The surface this binder covers is mostly one face of a helix near the start of the target chain, together with the loop that follows it and a little of the neighbouring strands. The helix is rich in positive charge, while the loop offers exposed backbone and small or greasy side chains. The target is a tail completion protein from an unclassified member of the Caudoviricetes, the tailed bacteriophages. The binder is a nanobody, a single antibody domain that reaches its target with three variable loops. Residues are numbered sequentially along each chain.

Target sequence: MNERRRLLHQKFLSINRVKAAYFNPTNNVKMVYPCIRYSLVGEAVRFAANGRYITRDRYLVTVIDPDPDSQIYKELEKNPYYSFERMYSADGLCHFTGSIYF

Starting binder sequence: QVQLVESGGGLVQAEGSLRLSCLVSGDIFSYVTIGWYRQAPGKQREFVARIALFGKTFYADSVRGRFTISKDNSKKTLYLQMGSLQPEDTAVYYCRLMDDDTYWGQGTQVTVSS

Predicted complex (target, then binder):
């Protein structure tokens, strides 16, 4: 089991109003909202830290919330390795997409 | 493999106190989000309180200031200290543990009489 992926999962569940987190859910999962859906989308990326390289995986992260004024993604933005990319609405749900190196 | 067993429910007079316990079997207790939900007759199950990673706590507005959630990692036990109980707090109280999947206990009845 990927211990860092499971730690990331619990960090998402530590955000106020987040009711569930889903890693690579199948199309038939009945989701509970607001939630965070995420997937592994890149190989490990090395970052310089005082002449050392730190390896992080890249995850695509989507906050899904029926509230168009959702502030959940702002909690993610507090992490310097998170980047918000776009928002869109579909079927009464607002999707806040971004990525995180973790 | 993960089992949750609630205890400590009972009948109590209004303004009284109770402490609920949830014993968790399995190795994941310290590393997961865990909390309390409740369901009154004829109503949907509702959030009460939870402890997330690093000990951050969240409470429903209806119980804030009256209920305190805590846990003991060495005993793998989640607690809910309930004070200033009112008849509206009457419900079955459920322990919920959140890993990749969600696990529920069987519940413990709390009845608050006037």
């Amino acid at each position: 089991m990927n211990e860092r992926r499971r730690l990331l999962h619990q960090k998402f569940l530590s955000i106020n109003r987040v009711k569930a987190a889903y890693f690579n859910p199948t199309n038939n999962v009945k989701m509970v909202y607001p939630c965070i859906r995420y997937s592994l989308v890149g190989e490990a990326v090395r970052f310089a830290a005082n002449g050392r390289y730190i390896t992080r995986d890249r995850y695509l992260v989507t906050v899904i919330d029926p509230d168009p004024d959702s502030q959940i993604y702002k909690e993610l933005e507090k992490n310097p390795y998170y980047s918000f990319e776009r928002m869109y609405s579909a079927d009464g749900l607002c999707h806040f997409t971004g990525s995180i190196y973790f | 493999q993960v089992q949750l067993v609630e205890s400590g429910g009972g009948l109590v007079q209004a303004e009284g106190s109770l402490r609920l316990s949830c014993l968790v079997s399995g190795d994941i207790f310290s590393y997961v989000t865990i909390g309390w939900y409740r369901q009154a007759p004829g109503k949907q199950r509702e959030f009460v309180a939870r402890i997330a990673l690093f000990g951050k706590t969240f409470y429903a507005d209806s119980v804030r200031g009256r209920f305190t959630i805590s846990k003991d990692n060495s005993k793998k036990t989640l607690y809910l200290q309930m004070g200033s109980l009112q008849p509206e707090d009457t419900a079955v109280y459920y322990c919920r543990l959140m890993d990749d999947d969600t696990y529920w206990g069987q519940g413990t009845q709390v009845t608050v009489s006037s």

Structures and outcomes alike are computed: each effect is a model's judgement of the interface, with no experiment behind it.

At the start, the third loop brings negative charge to the helix: binder Asp99 pairs with target Arg6, and binder Asp100 with Arg5 and Arg6. Binder Met98 lies against target Leu13. The first loop adds Thr33, which hydrogen-bonds target Gln10. In the second loop, the Arg50 side chain hydrogen-bonds the target backbone at Leu13, Ile15 and Val18, while Ala52, Leu53 and Phe58 cover the stretch from Gln10 to Asn16. Every swap below is in the binder, and each trial is compared with the current lead.

Trial 1. Does a triple swap, isoleucine in place of Val32, lysine in place of Ala52 and asparagine in place of Asp100, improve predicted binding, or is it a liability?

Result: It's a serious liability in the prediction, and the start remains the current lead. The model can no longer place the binder with confidence. Before, Val32 only grazes target Gln10, Ala52 sits against Ser14, and Asp100 pairs with Arg5 and Arg6. Asparagine has no charge to offer those arginines, a likely part of the loss, though the three swaps can't be separated.

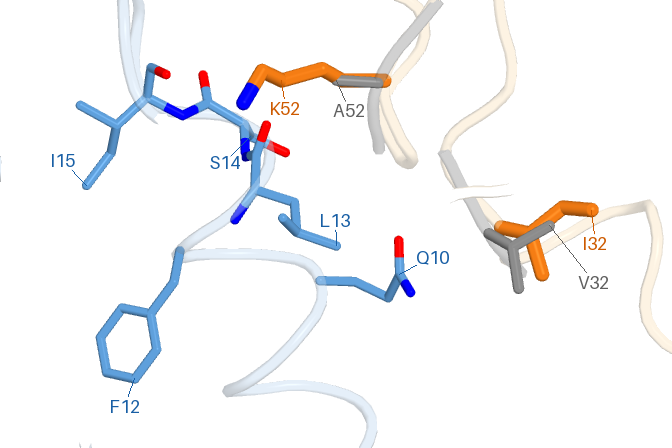
Close-up of lysine in place of Ala52 and isoleucine in place of Val32, laid onto the earlier pose, with old side chains gray, new ones orange and target residues, including Gln10, Leu13 and Ser14, blue. Here and below, any dashes link polar atoms that lie close in one sampled model; a bond that most other predictions lack is treated as absent in the text.

Trial 2. Will leucine in place of Ile28, in the first loop, and glutamate in place of Asp100, in the third, let the binder engage the target more strongly?

Result: Yes, more strongly, by prediction, and this pair becomes the current lead. Ile28 has no steady contact beforehand; Leu28 rests on target Arg6. Glu100 gives up Arg6 but keeps its salt bridge with Arg5, and now also touches Met1, His9 and Phe23. Glutamate keeps the negative charge on a longer side chain, which probably helps it reach them. Leu53 also gains contact with Lys11. How much each swap contributes is unknown.

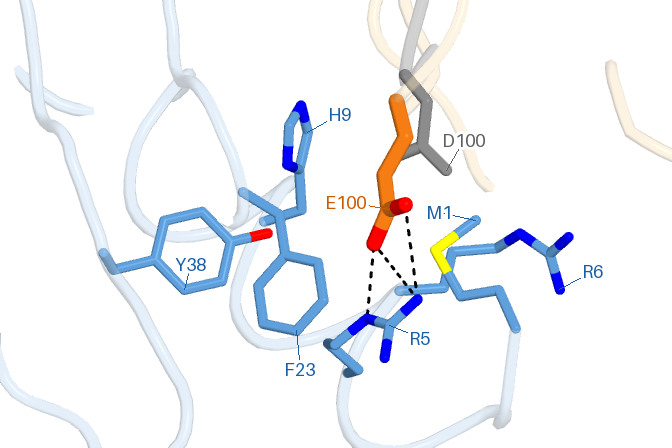
Close-up of glutamate in place of Asp100, near target Met1, Arg5, His9 and Phe23.

Trial 3. Does predicted binding survive glutamate in place of Leu53 and phenylalanine in place of Asp99 intact?

Result: No, it weakens drastically in the model, and the current lead stands. Leu53, in the second loop, lies on target Gln10 and Lys11; Asp99 pairs with Arg6, while its backbone hydrogen-bonds His9. The new version has no dependable pose. Phenylalanine can't replace the lost charge opposite Arg6, a plausible cause, but the glutamate may share the blame.

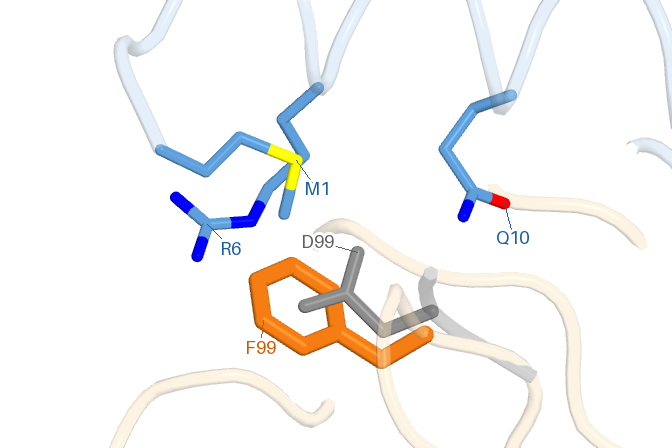
Close-up of phenylalanine in place of Asp99, laid onto the earlier pose beside target Met1, Arg6 and Gln10.

Trial 4. How's predicted binding affected by serine in place of Met98 and tyrosine in place of Glu100, both in the third loop?

Result: Negatively, and by a wide margin; the current lead is kept. Met98 covers target Leu13 and hydrogen-bonds Gln10 through its backbone, while Glu100 pairs with Arg5 and touches Met1, His9 and Phe23. With both changed, the predicted docking falls apart. Serine is smaller and more polar than methionine, and tyrosine lacks glutamate's charge, so either could contribute.

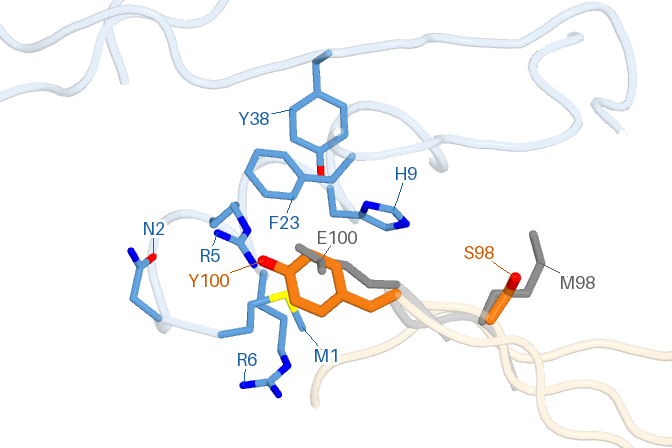
Close-up of tyrosine in place of Glu100 and serine in place of Met98, laid onto the earlier pose near target Met1, Arg5, His9 and Phe23.

Trial 5. True or false: asparagine in place of Tyr31 and glycine in place of Glu100 make the binder a weaker predicted binder of the target?

Result: True, it becomes far weaker, and the current lead doesn't change. Tyr31, in the first loop, makes only slight contact with target Gln10. Glu100 does much more, pairing with Arg5 and touching Met1, His9 and Phe23. Glycine has no side chain to do any of that, so it's the likelier culprit, though the pair isn't split.

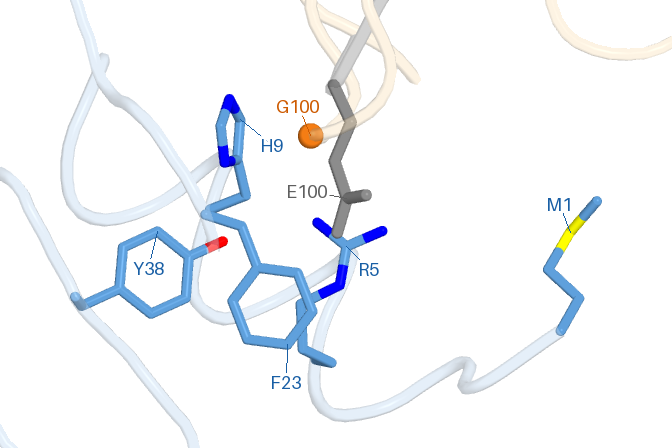
Close-up of glycine in place of Glu100, with target Met1, Arg5, His9 and Phe23.

Trial 6. What happens to binding in the variant with isoleucine in place of Phe58 and lysine in place of Asp99?

Result: It likely goes down, and steeply, so the current lead holds. Phe58, in the second loop, covers target Ser14, Ile15 and Asn16, and Asp99 pairs with Arg6. The model finds no trustworthy placement for the variant. Lysine sets positive charge against positive Arg6, which should repel; whether isoleucine also hurts is not shown.

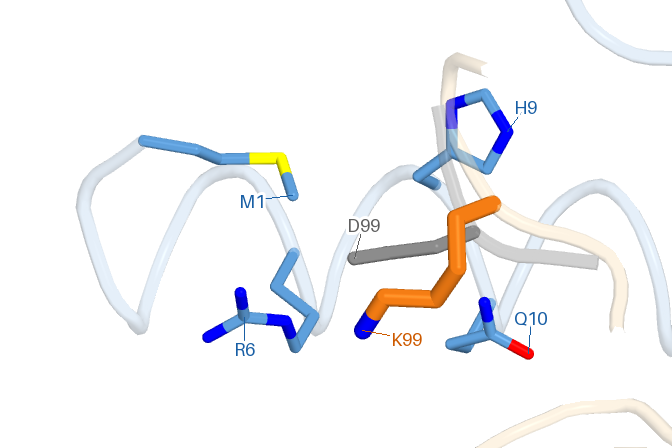
Close-up of lysine in place of Asp99, laid onto the earlier pose near target Arg6, His9 and Gln10.

Trial 7. Does tyrosine in place of Arg50, asparagine in place of Phe58 and aspartate in place of Met98 improve predicted binding, or is it a liability?

Result: It's a heavy liability in the model, and the current lead survives. Three anchors change at once: the Arg50 side chain's hydrogen bonds to the backbone of target Leu13 and Val18, Phe58's cover over Ser14 to Asn16, and Met98's contact with Leu13. Putting polar asparagine and charged aspartate where greasy side chains sat probably costs contact, but no single swap can be singled out.

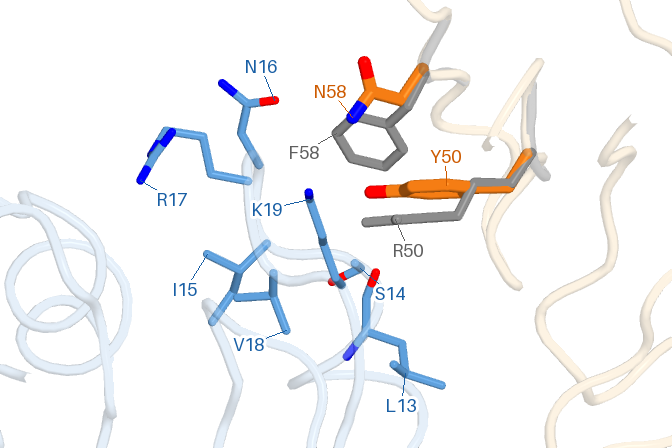
Close-up of tyrosine in place of Arg50 and asparagine in place of Phe58, laid onto the earlier pose near target Leu13 to Lys19.

Trial 8. Will leucine in place of Tyr31 and aspartate in place of Glu100 let the binder engage the target more strongly?

Result: No, much less strongly, the model predicts, and the current lead stays put. Tyr31 has little contact to lose. Glu100 has its salt bridge with target Arg5 and its contacts with Met1, His9 and Phe23. Aspartate keeps the charge but is shorter, so it may not reach as well. The starting design carries aspartate here and still docks, so the size of this collapse isn't fully explained.

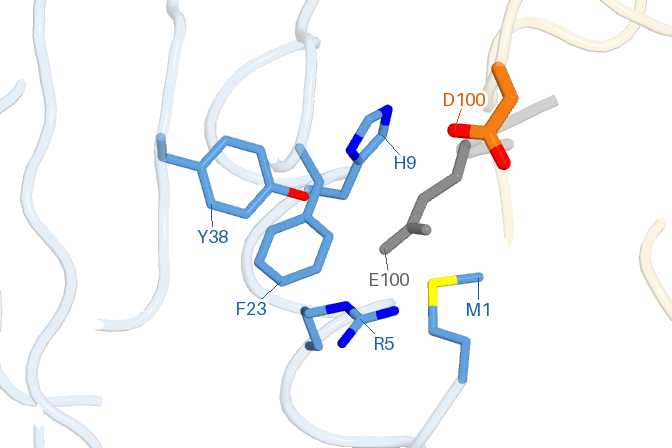
Close-up of aspartate in place of Glu100, laid onto the earlier pose near target Met1, Arg5, His9 and Phe23.

Trial 9. Does predicted binding survive tyrosine in place of Leu53 and leucine in place of Phe58, both in the second loop, intact?

Result: No, it weakens severely, and the current lead is unchanged. Leu53 lies on target Gln10 and Lys11, and Phe58 on Ser14, Ile15 and Asn16. Neither set of contacts can be relied on afterwards. Tyrosine is bulkier than leucine, and leucine lacks phenylalanine's flat ring; a poorer fit at either place is possible.

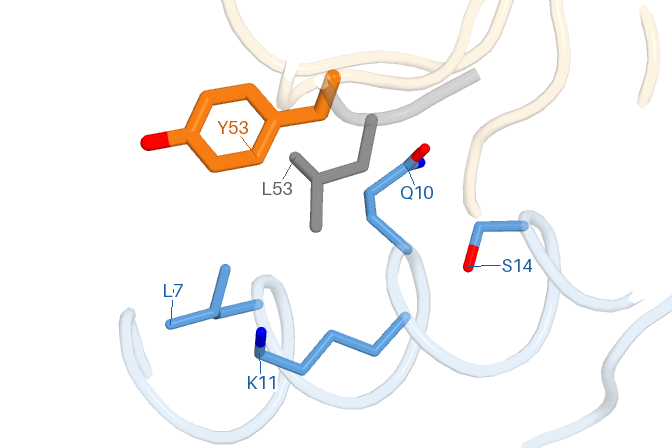
Close-up of tyrosine in place of Leu53, with target Leu7, Gln10, Lys11 and Ser14.

Trial 10. How's predicted binding affected by isoleucine in place of Leu28, threonine in place of Val32 and tryptophan in place of Asp99?

Result: Negatively, and strongly; the current lead remains. Leu28 touches target Arg6, Val32 touches Gln10, and Asp99 pairs with Arg6. Tryptophan is large and uncharged, so the salt bridge can't be kept, which is probably a major cost. Isoleucine merely restores the starting residue at 28, making it a less likely cause.

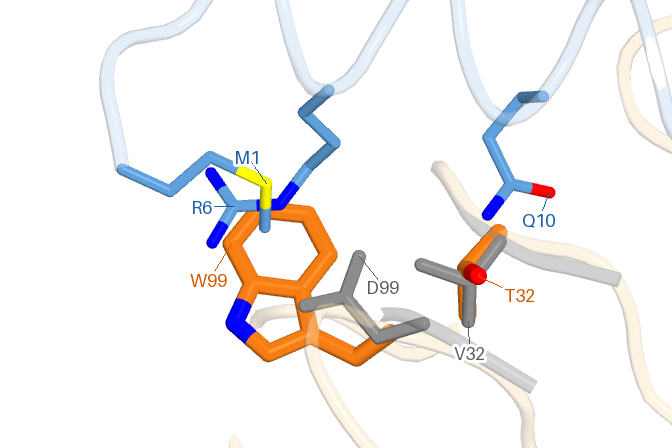
Close-up of tryptophan in place of Asp99 and threonine in place of Val32, laid onto the earlier pose near target Arg6 and Gln10.

Trial 11. True or false: serine in place of Val32 and isoleucine in place of Thr33 make the binder a weaker predicted binder of the target?

Result: True, it becomes much weaker, and the current lead carries on. These first-loop neighbours both meet target Gln10: Val32 by contact, Thr33 by hydrogen bonds from its side chain and its backbone. Thr33 also touches Leu13. Isoleucine's side chain can't hydrogen-bond, a likely loss, though serine's part is unresolved.

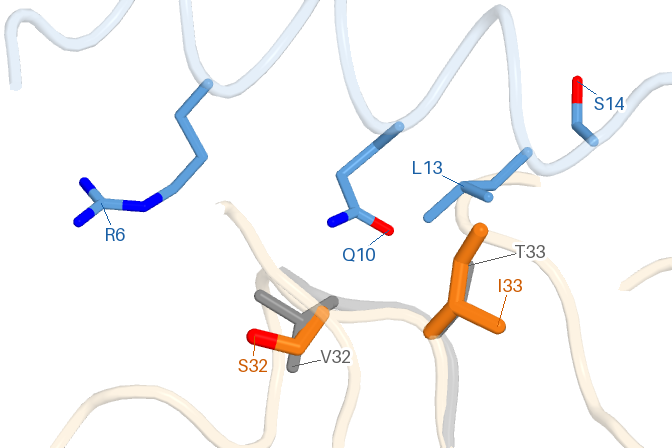
Close-up of isoleucine in place of Thr33 and serine in place of Val32, laid onto the earlier pose near target Arg6, Gln10 and Leu13.

Trial 12. What happens to binding in the variant with glutamine in place of Ala52 and histidine in place of Asp99?

Result: It likely goes down, and far, leaving the current lead in place. Ala52 sits against target Ser14, and Asp99 holds Arg6. Histidine doesn't supply the negative charge that Arg6 had as its partner, a probable reason for the loss. Glutamine is also much larger than alanine, so crowding remains possible.

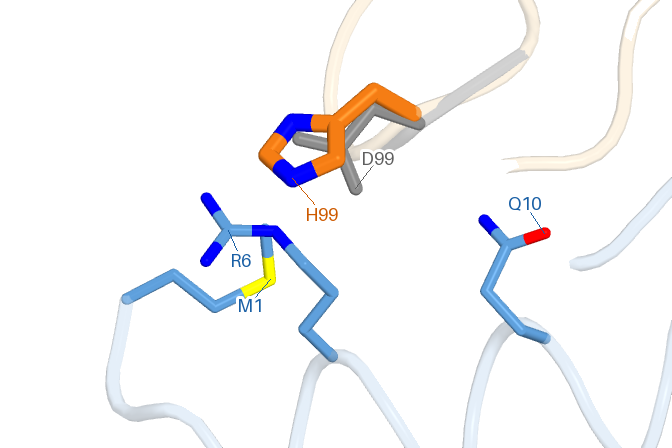
Close-up of histidine in place of Asp99, laid onto the earlier pose near target Met1, Arg6 and Gln10.

Trial 13. Does phenylalanine in place of Val32 with proline in place of Thr33 improve predicted binding, or is it a liability?

Result: It's a marked liability by prediction, and the current lead is retained. Val32's contact with target Gln10, and Thr33's hydrogen bonds to that residue, are no longer confidently placed. Proline can donate no hydrogen bond from side chain or backbone, which plausibly hurts here; the much larger phenylalanine may add to it.

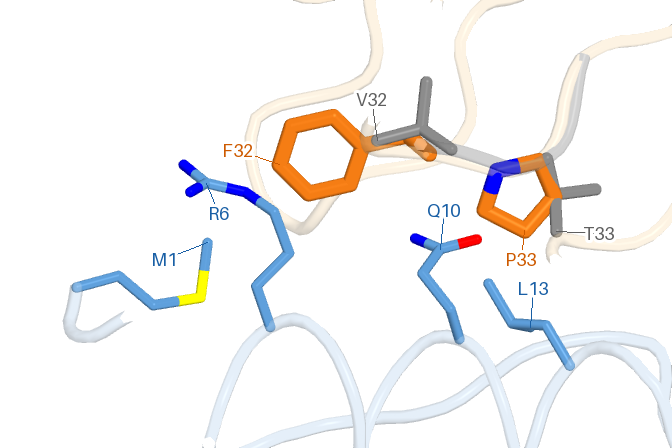
Close-up of phenylalanine in place of Val32 and proline in place of Thr33, laid onto the earlier pose near target Arg6, Gln10 and Leu13.

Trial 14. Will tyrosine in place of both Phe58 and Asp99 let the binder engage the target more strongly?

Result: No, far less strongly in the model, and the current lead persists. Phe58 covers target Ser14, Ile15 and Asn16; Asp99 pairs with Arg6. Tyrosine at 58 keeps the ring, but at 99 it removes the negative charge, so the second change looks more suspect. The trial doesn't prove it.

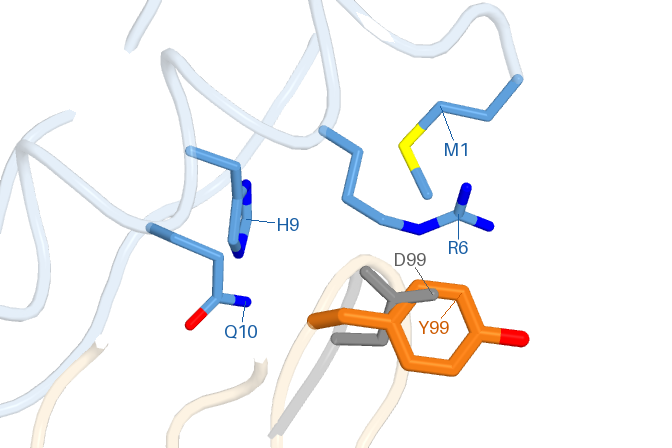
Close-up of tyrosine in place of Asp99, laid onto the earlier pose near target Arg6, His9 and Gln10.

Trial 15. Does predicted binding survive proline in place of Phe54, leucine in place of Phe58 and glutamine in place of Arg96 intact?

Result: No, it weakens greatly, and the current lead is still the one to beat. Phe54 only brushes target Lys11, and Arg96, in the third loop, only brushes Lys19. Phe58 has the substantial contacts, with Ser14, Ile15 and Asn16. Losing its aromatic ring is therefore the likeliest harm, but proline could also disturb the second loop.

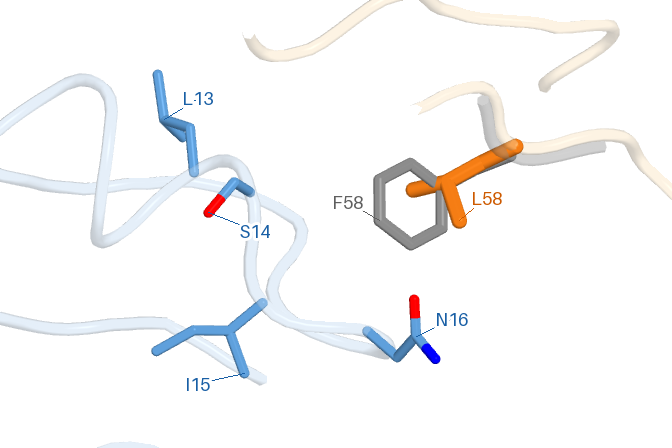
Close-up of leucine in place of Phe58, with target Leu13, Ser14, Ile15 and Asn16.

Trial 16. How's predicted binding affected by leucine in place of Tyr31, isoleucine in place of Leu53 and tyrosine in place of Phe54?

Result: Positively, and this trio becomes the current lead. Yet the contacts don't clearly say why. Leu31 only skims target Arg6 and Gln10, Ile53 keeps Gln10 but drops Lys11, and Tyr54 trades a faint touch on Lys11 for one on Leu7. Elsewhere, Val32 gains Arg6 and Lys56 gains a hydrogen bond to Asn16, while Leu28 loses Arg6, Thr33 loses Leu13 and Phe58 loses Asn16. All three swaps share the credit.

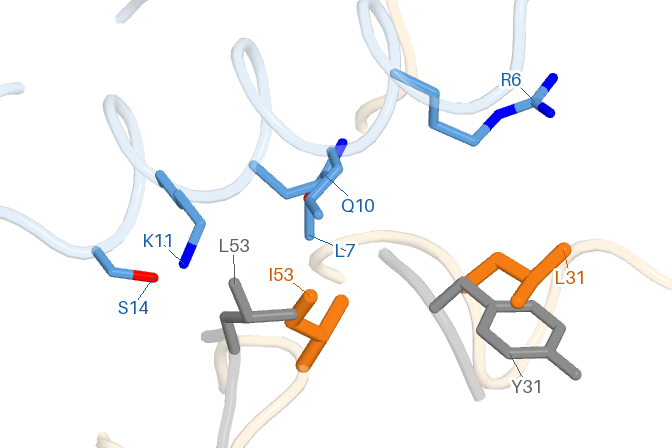
Close-up of isoleucine in place of Leu53 and leucine in place of Tyr31, near target Arg6, Leu7, Gln10 and Lys11.

Trial 17. True or false: histidine in place of Tyr54 and aspartate in place of Gly55 make the binder a weaker predicted binder of the target?

Result: False, it becomes a stronger binder by prediction, and the pair is carried forward as the current lead. Neither new side chain holds a steady contact with the target. The visible changes are next door: Ile53 regains Lys11 and Phe58 regains Asn16, while Lys56 loses its hydrogen bond to Asn16. Any benefit may be indirect, and the contacts don't settle which swap matters.

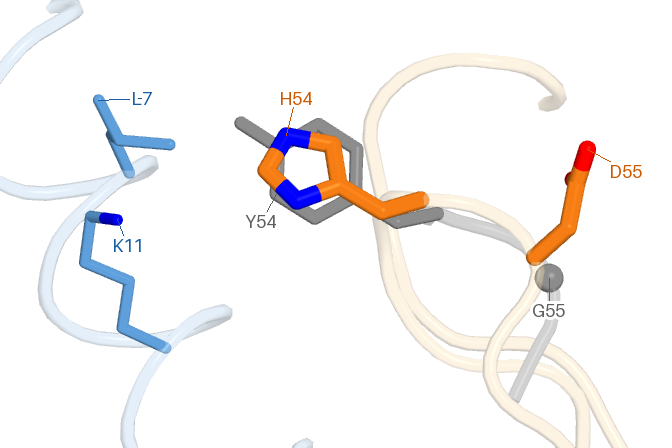
Close-up of histidine in place of Tyr54 and aspartate in place of Gly55, with target Leu7 and Lys11.

The overall best is this last lead, predicted to be far better than the start. It carries Leu28, Leu31, Ile53, His54, Asp55 and Glu100.

Final binder sequence: QVQLVESGGGLVQAEGSLRLSCLVSGDLFSLVTIGWYRQAPGKQREFVARIAIHDKTFYADSVRGRFTISKDNSKKTLYLQMGSLQPEDTAVYYCRLMDEDTYWGQGTQVTVSS

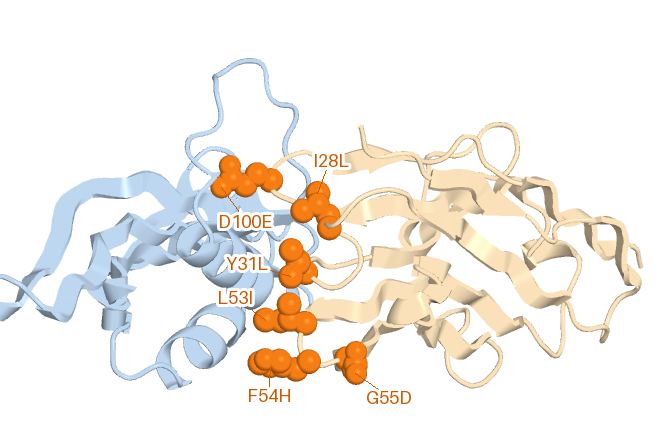
The whole final complex, with the target pale blue, the binder pale orange and the side chains that differ from the start shown as orange spheres.

What does this target want from a binder? The predictions favor negative charge facing the helix. Asp99 opposite target Arg6 is never replaced successfully, whether by aromatic residues, histidine or lysine. At 100, glutamate does best, pairing with Arg5 and touching Met1, His9 and Phe23; uncharged replacements appear only in failing sets. Between these charges and the loop, the favored pieces are Thr33 for hydrogen bonds to Gln10, Met98 as a greasy contact on Leu13, and the long Arg50 side chain for the target's backbone.

Around them, fit seems to matter. The predictions favor a small residue at 52, valine at 32, leucine or isoleucine at 53 and phenylalanine at 58. Best avoided are lysine or glutamine at 52, glutamate or tyrosine at 53, and polar or merely aliphatic replacements at 58. Positions 31, 54 and 55 touch the target little and accept some change, though not every change was tested well. Nearly all these cautions come from swaps made together, so they're leanings to test one at a time, not settled rules.